A phenylalanine near the amino terminus of SdpR, a bacterial transcriptional repressor, lay within a largely helical site of leucines, methionines and valines bordered by charged residues. A 63-residue minibinder was modelled against this site, with its first helix making most of the contacts and a loop and second helix supplying the rest.

Target sequence: MVEDSERLDTIFHALSDPTRRAMLNGLARGPCNVGDLAAPFDMSLAAASKHIKVLEKAGLVKRSVQGRTHVCSLDALPMHAGVEWMRHYEKFWNQQLDVLEALLVAEDRGEAKKQTETNTDAKKKGSKS

Starting binder sequence: MSARELIKAIKENQKEVIDGLEELFDAIAKGEYNEEMEKKWDQVKAGITYQFKLLEELEKVLQ

Folding the sequences together gives this model.
């Protein structure tokens, strides 16, 4: 589904940068303003704001404006939804791959059946107790 | 690798990648992200790259 693929791309892009992963980890402990979020990192406030905008686009950060103060908070829902979508696609693709494998096994058993007709006596000997 | 071997590897690698991402996302959401999780992220990225290679090889073998 195209919309789900585009959502996952945005999440992966947002999480591809170790600074943004660390910023999200910080927000898990509680909401804070942009300045406080940026303080542990060696970067300008403008650079930190750019990272935060990427996180907002992915839906991973919510911004609340109270007067002149911008408070950022973590929203983990897109990450949870992303895993759920990947599990759904995993199940679908595994079913398609299972069909393909069954066809390949049937083709191999056609080859092995020709060989097994000459080896049936060996199996009977092996099953004697 | 045969097509059946590639199918098995694709399914196993896909599960490992998704399991790894779930662990990473849970760690981020709980504020428990650390250096161990950074290494896991690198492993997940390598697994995604490997998945594309496996799919390309499967397509080649089936054609």
């Amino acid at each position: 589904m195209v919309e789900d693929s585009e959502r996952l791309d945005t999440i992966f892009h947002a999480l591809s940068d170790p600074t943004r992963r660390a910023m999200l980890n910080g927000l898990a402990r509680g909401p804070c303003n942009v300045g406080d979020l940026a303080a542990p990192f060696d970067m300008s406030l403008a650079a930190a704001s750019k990272h935060i905008k990427v996180l907002e686009k992915a839906g991973l950060v919510k911004r609340s404006v109270q007067g002149r103060t911008h408070v950022c908070s973590l929203d983990a829902l897109p990450m949870h939804a992303g895993v759920e979508w990947m599990r759904h696609y995993e199940k679908f693709w595994n079913q398609q791959l299972d069909v393909l494998e069954a066809l390949l096994v049937a083709e191999d058993r056609g080859e092995a059946k020709k060989q097994t007709e000459t080896n049936t006596d060996a199996k009977k000997k092996g099953s004697k107790s | 690798m045969s097509a059946r071997e590639l199918i098995k590897a694709i399914k196993e690698n896909q599960k490992e990648v998704i399991d790894g991402l779930e662990e990473l996302f849970d760690a981020i959401a709980k504020g428990e992200y650390n250096e161990e999780m950074e290494k896991k992220w690198d492993q997940v990225k390598a697994g995604i790259t490997y998945q594309f290679k496996l799919l390309e090889e499967l397509e080649k073998v089936l054609q």

All structures and effects on binding were computed, and are plausible estimates rather than measurements. Each candidate introduced changes into the working design, the best binder found up to that point.

## Candidate 1: p.Asp19Asn

Asp19, on the binder's first helix, formed a salt bridge with target Arg87. The p.Asp19Asn variant was predicted to engage the target about as strongly as the starting design and was not kept. Asn19 hydrogen-bonded to the same arginine, suggesting that a neutral polar partner sufficed.

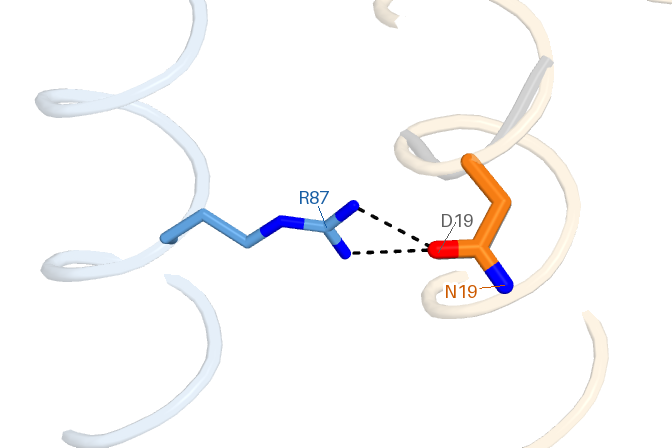
Binder change p.Asp19Asn beside target Arg87, with the old side chain gray, the new one orange and target residues blue. In every panel, a dashed line is a polar contact in that particular model; the text follows the consensus of the predictions, so the two can differ.

## Candidate 2: p.Ile18Val

Ile18, in the first helix, rested against target Met86, Arg87 and Glu90. With p.Ile18Val introduced, predicted affinity held roughly steady, and the working design stood. The shorter valine lost Glu90, but binder Gln14 bonded to that residue's backbone and binder Ile10 reached target Leu97, perhaps compensating.

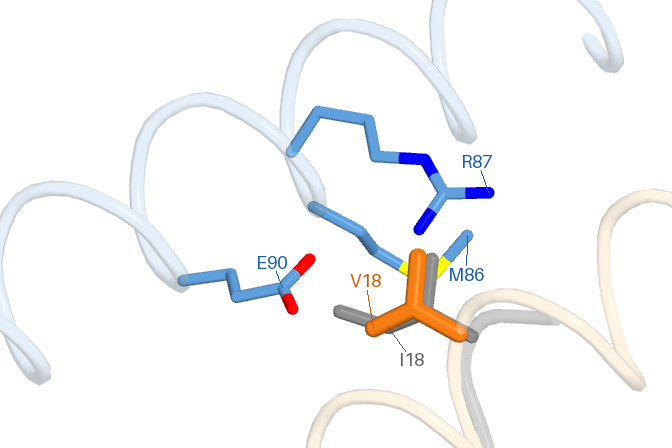
Change p.Ile18Val with target Met86, Arg87 and Glu90.

## Candidate 3: p.Arg4Glu, p.Ala27Met, p.Ala29Gly

Arg4, early in the first helix, lay against target Leu104 and Val105 and paired with Asp108. Binder Ala27 grazed target Asn25, while Ala29 skimmed target Ala28, Leu74 and Ala76. Computed affinity decreased sharply, and the changes were discarded. Met27 and Gly29 stayed peripheral, whereas Glu4 placed a negative charge near target Asp108. Repulsion was a plausible cause, although it was not isolated.

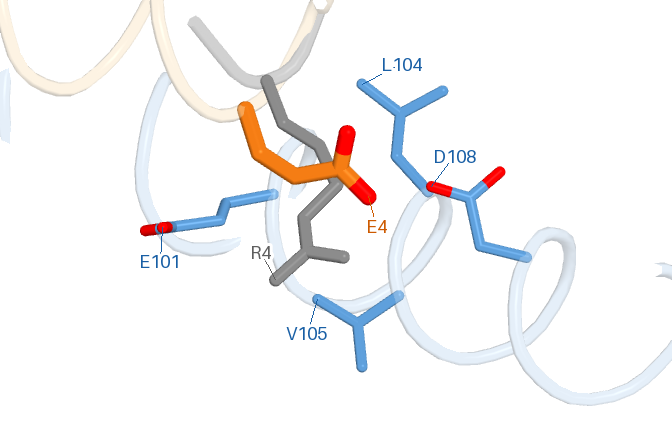
Change p.Arg4Glu with target Glu101, Leu104, Val105 and Asp108.

## Candidate 4: p.Leu21Thr

Leu21, midway along the first helix, contacted target Phe12 and Met86. The p.Leu21Thr change strengthened the modelled interaction and entered the working design. Thr21 kept both partners, binder Phe25 gained target Ile11, and binder Ile10 gained target Leu97. Binder Arg4 switched its salt bridge from Asp108 to Glu101. The smaller side chain may have let the helix settle more snugly.

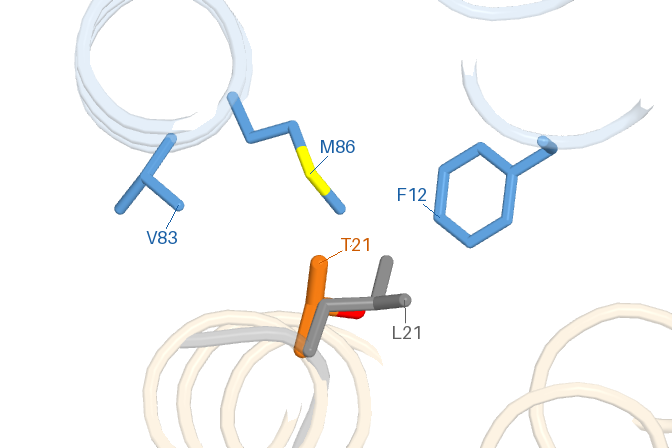
Change p.Leu21Thr with target Phe12, Val83 and Met86.

## Candidate 5: p.Ile18Thr, p.Thr21Leu, p.Tyr33Phe

Ile18 touched target Met86, Arg87 and Glu90; Thr21 touched target Phe12 and Met86; and Tyr33, in the loop, met target Arg21, Ala22 and Asn25. Judged against the working design, the combination diminished predicted binding and was dropped. Thr18 hydrogen-bonded to Glu90 and Leu21 kept its partners, but Phe33 covered less of the target, and binder Trp41 lost target Ser16 and Arg21. Reversing the previous improvement probably contributed.

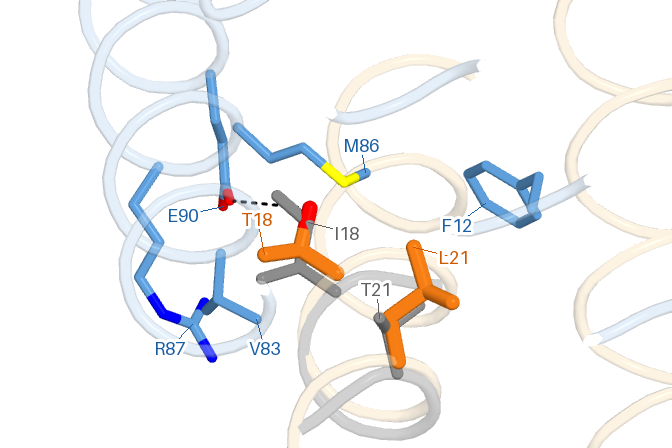
Changes p.Ile18Thr and p.Thr21Leu with target Phe12, Val83, Met86, Arg87 and Glu90.

## Candidate 6: p.Arg4Pro, p.Tyr33Arg, p.Leu62Phe

Arg4 engaged target Glu101, Leu104 and Val105, and Tyr33 lay over target Arg21, Ala22 and Asn25. Leu62, ending the second helix, touched target Leu100. When these changes were introduced, predicted binding weakened, so none was retained. Pro4 merely brushed Glu101 and Arg33 found no stable partner, although Phe62 added Leu104. The losses at the helix start and loop may have outweighed that gain.

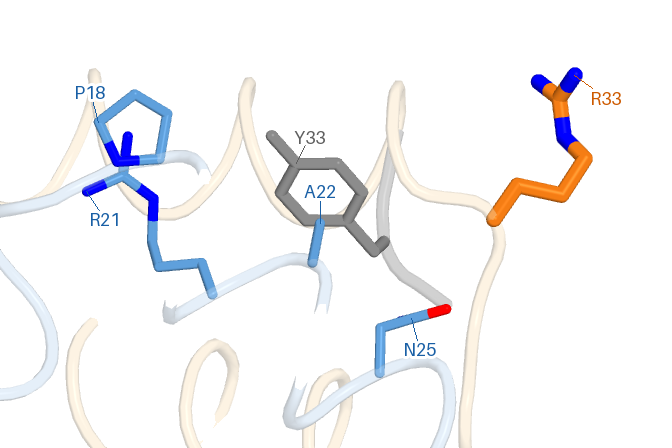
Change p.Tyr33Arg with target Pro18, Arg21, Ala22 and Asn25.

## Candidate 7: p.Lys11Asn, p.Phe25His, p.Leu62Glu

In the first helix, Lys11 contacted target Asn94 and Leu97 and paired with Asp98, while Phe25 nestled among target Ile11, Phe12, Leu15, Met79 and Val83. Leu62 touched target Leu100. This variant was predicted to engage far less strongly than the working design and was rejected. No reliable bound arrangement emerged, so new contacts could not be assigned. Making hydrophobic contacts polar while removing a salt bridge was a likely collective cause.

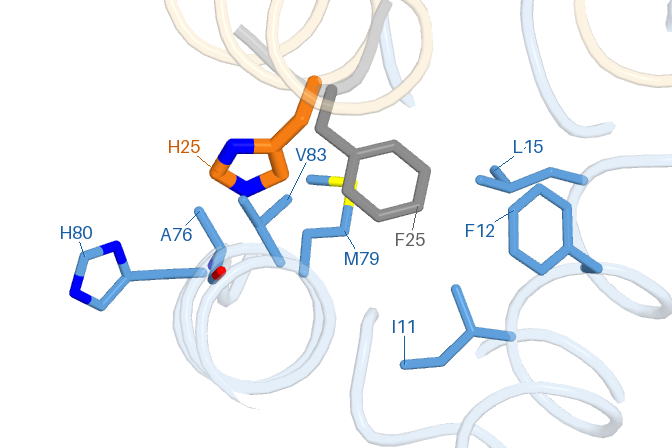
Change p.Phe25His, overlaid on the earlier design's pose, with target residues including Ile11, Phe12, Leu15, Met79 and Val83.

## Candidate 8: p.Lys15Ser, p.Ile18Val, p.Tyr33Met

Lys15, in the first helix, only grazed target Glu90; Ile18 contacted target Met86, Arg87 and Glu90; and Tyr33 met target Arg21, Ala22 and Asn25. With all three changes introduced, predicted affinity rose, and this candidate became the working design. Ser15 remained marginal and Val18 gave up Glu90. Met33 contacted only Asn25, preserving the hydrogen bond from its own backbone. These contacts did not explain the gain, and p.Ile18Val alone had been neutral in the starting design.

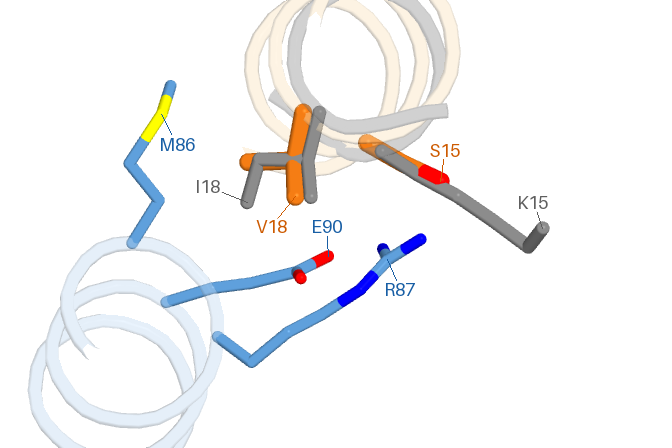
Changes p.Ile18Val and p.Lys15Ser with target Met86, Arg87 and Glu90.

## Candidate 9: p.Ile28Leu

Ile28, late in the first helix, sat against target Leu15, Leu24 and Met79. The computed affinity of p.Ile28Leu roughly matched the working design's, and isoleucine stayed. Leu28 exchanged target Leu24 for Arg21, apparently an even trade between similarly sized hydrophobic side chains.

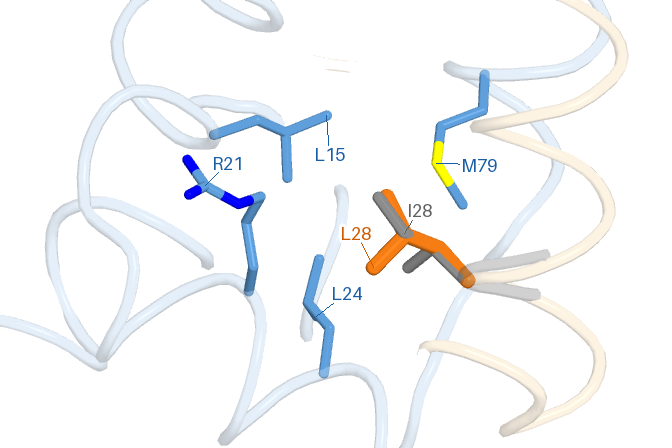
Change p.Ile28Leu with target Leu15, Arg21, Leu24 and Met79.

## Candidate 10: p.Asp19Asn

Binder Asp19 still paired with target Arg87. In this newer background, p.Asp19Asn left the modelled interaction essentially alone and was not adopted. A hydrogen bond again replaced the salt bridge, perhaps at little cost because binder Glu22 also offered that arginine a negative charge.

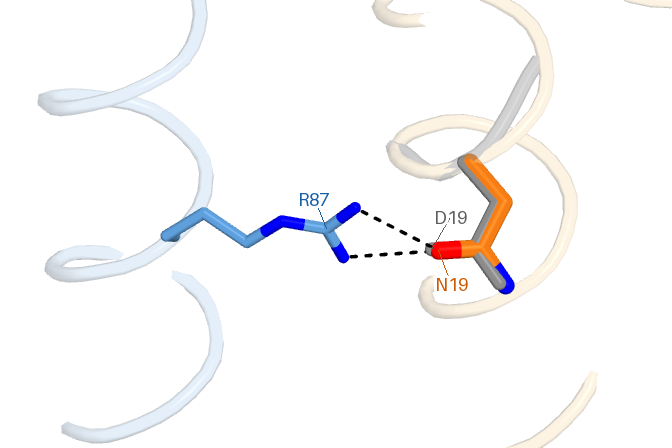
Change p.Asp19Asn with target Arg87.

## Candidate 11: p.Arg4Leu

Arg4 bridged to target Glu101 and leaned on Leu104 and Val105. Judged against the working design, p.Arg4Leu made no clear difference to predicted binding and was set aside. Leu4 lay against Glu101 and Leu104, suggesting that nonpolar contact could substitute for the charge pair.

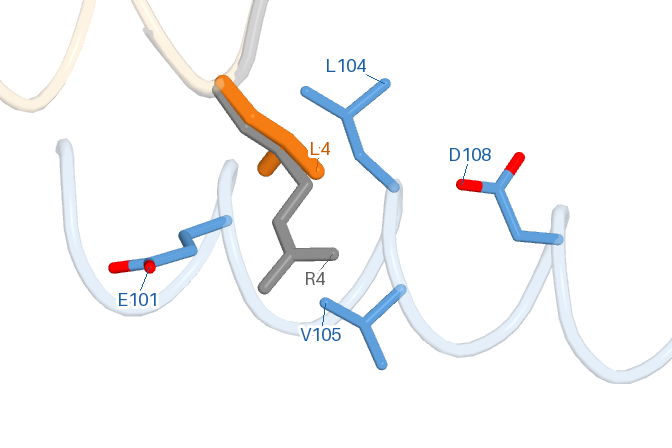
Change p.Arg4Leu with target Glu101, Leu104, Val105 and Asp108.

## Candidate 12: p.Lys30Ser

Lys30, at the end of the first helix, scarcely reached target Ala28. When p.Lys30Ser was introduced, predicted binding was essentially unchanged, and lysine remained. Ser30 made the same glancing contact, consistent with a position at the interface's margin.

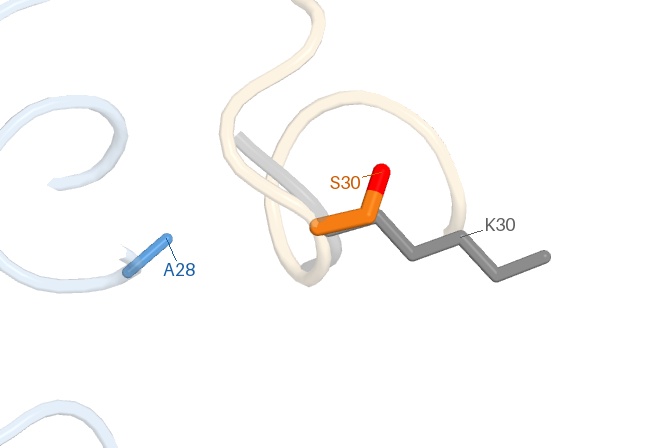
Change p.Lys30Ser with target Ala28.

## Candidate 13: p.Ile7Gln, p.Phe25Trp, p.Lys30Phe

Ile7, in the first helix, contacted target Leu97, Leu100 and Glu101; Phe25 sat among target Ile11, Leu15, Met79 and Val83; and Lys30 brushed target Ala28. The variant was predicted to engage much less strongly and was discarded. Gln7 bonded to the Leu97 backbone but lost Leu100, and Phe30 stayed marginal. Trp25 additionally reached target Leu8, Phe12, Gly82 and Met86. Crowding by tryptophan, a polar glutamine among leucines, or both could have been responsible.

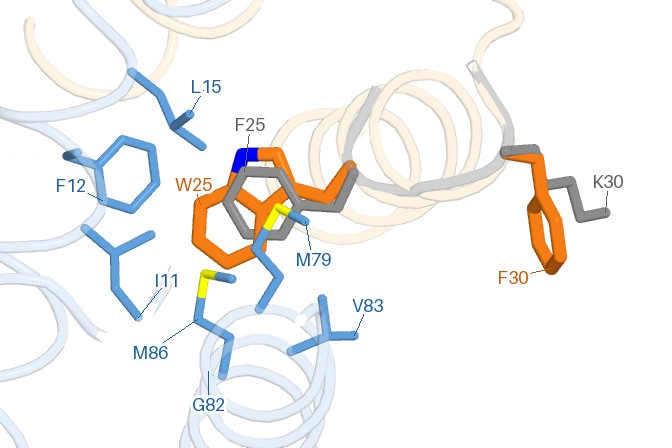
Changes p.Phe25Trp and p.Lys30Phe with target Ile11, Phe12, Leu15, Met79, Gly82, Val83 and Met86.

## Candidate 14: p.Lys11Arg

Lys11 ran along target Asn94 and Leu97 and paired with Asp98. With p.Lys11Arg introduced, expected affinity held about steady, so lysine was kept. Arg11 added a salt bridge to target Glu101 and a hydrogen bond to the Asn94 backbone, gains possibly offset by the cost of displacing water.

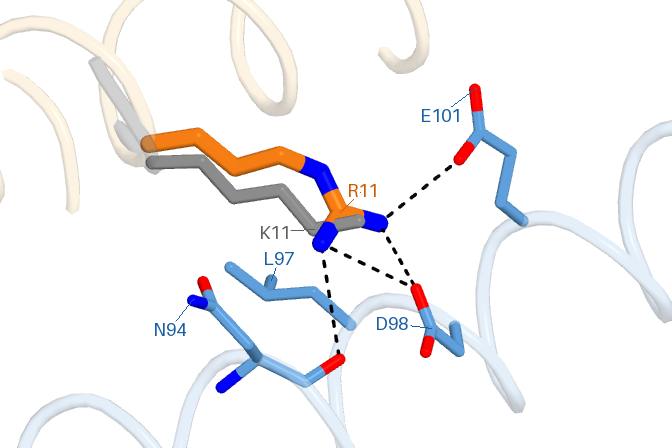
Change p.Lys11Arg with target Asn94, Leu97, Asp98 and Glu101.

## Candidate 15: p.Ile48Phe

Ile48, in the second helix, touched target Phe12. Computed affinity for p.Ile48Phe approximately matched that of the working design, which was retained. The ring also reached target Met86, so there appeared to be room for bulk but little reward.

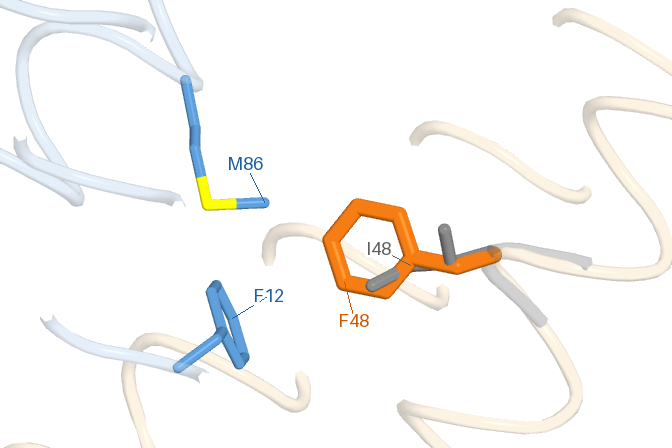
Change p.Ile48Phe with target Phe12 and Met86.

## Candidate 16: p.Gln14Leu

Gln14, in the first helix, rested on target Glu90 and hydrogen-bonded to Asn94. The p.Gln14Leu change left the predicted interaction much as it was and was not carried forward. Leu14 kept only the Glu90 contact, implying that the hydrogen bond contributed little overall.

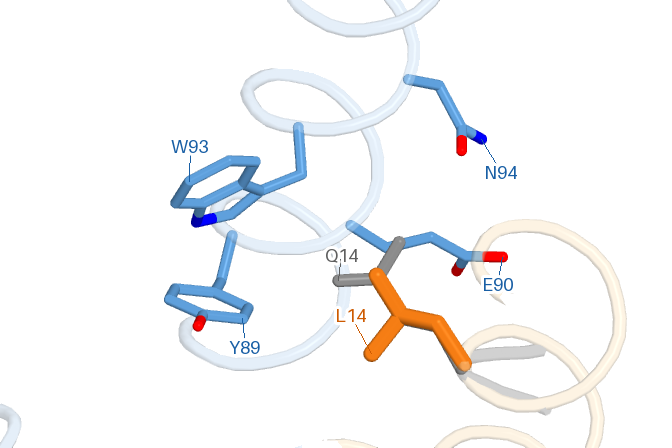
Change p.Gln14Leu with target Tyr89, Glu90, Trp93 and Asn94.

## Candidate 17: p.Glu38Arg

Glu38, in the second helix, formed a salt bridge with target Arg21. Judged against the working design, p.Glu38Arg greatly diminished predicted binding and was rejected. Arg38 hardly touched Arg21, binder Met33 lost its hold on target Asn25, and binder Arg4 lost its bridge to Glu101. Replacing attraction with repulsion probably unsettled the neighbouring loop as well.

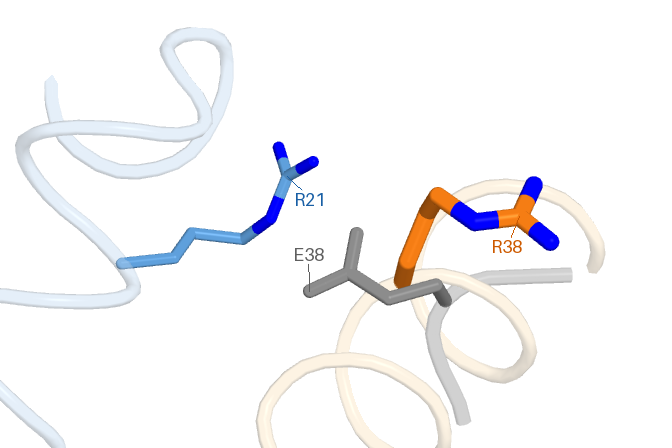
Change p.Glu38Arg with target Arg21.

## Candidate 18: p.Glu22Lys, p.Ala29Arg, p.Leu62Met

Glu22, in the first helix, contacted target Val83 and paired with Arg87; Ala29 skimmed target Ala28, Leu74, Ala76 and Met79; and Leu62 touched target Leu100. When these changes were introduced, modelled binding weakened, and none was kept. Lys22 retained Val83 but lost the salt bridge, Arg29 settled on Ala76, and Met62 shifted to target Leu104. Charge reversal beside Arg87 was a plausible cause, though never tested alone.

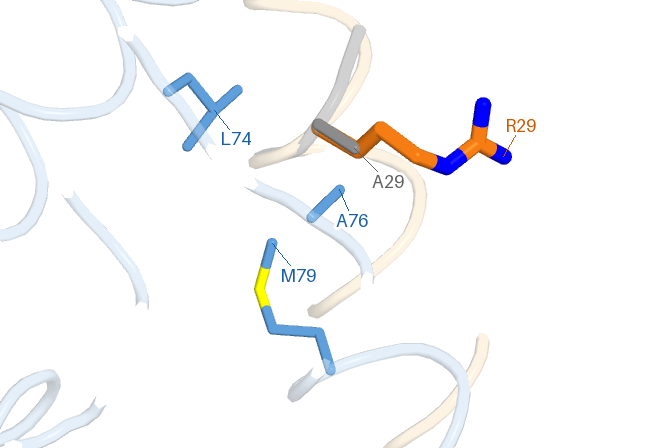
Change p.Ala29Arg with target Leu74, Ala76 and Met79.

## Final design and target preferences

Candidate 8 was the best design overall, carrying p.Lys15Ser, p.Ile18Val, p.Leu21Thr and p.Tyr33Met, and was predicted to bind better than the starting design.

Final binder sequence: MSARELIKAIKENQSEVVDGTEELFDAIAKGEMNEEMEKKWDQVKAGITYQFKLLEELEKVLQ

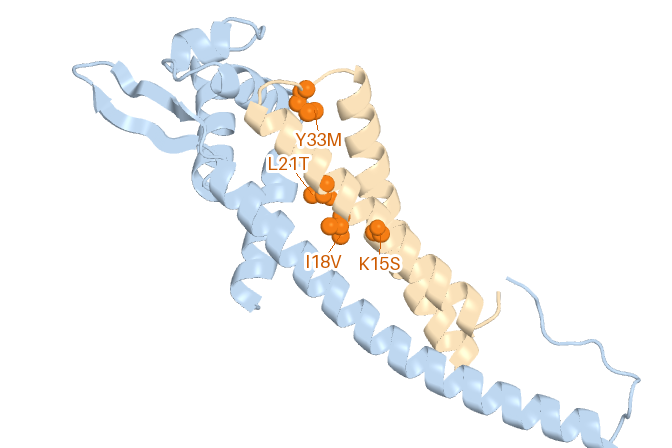
The final complex, with the target pale blue, the binder pale orange and side chains differing from the start as orange spheres.

The predictions favored a hydrophobic binder face, with Phe25, Ile28, Trp41 and Ile48 covering the target patch around Phe12, Leu15 and Met79, and Ile7, Ile10 and Leu62 covering target Leu97 and Leu100. Threonine was preferred to leucine at binder position 21, whereas Ser15, Val18 and Met33 were favored only as a group.

Around this face, the predictions favored complementary charges, most clearly binder Glu38 opposite target Arg21, and less certainly Glu22 opposite target Arg87 and a basic residue at position 11 opposite target Asp98. Binder positions 4, 14, 19 and 30 tolerated the neutral replacements tried singly. The clearest thing to avoid was a positive charge at position 38. Combined changes also argued against charge reversal at 4 or 22, proline at 4, arginine at 33, polar residues at 7 or 62, and histidine or tryptophan at 25.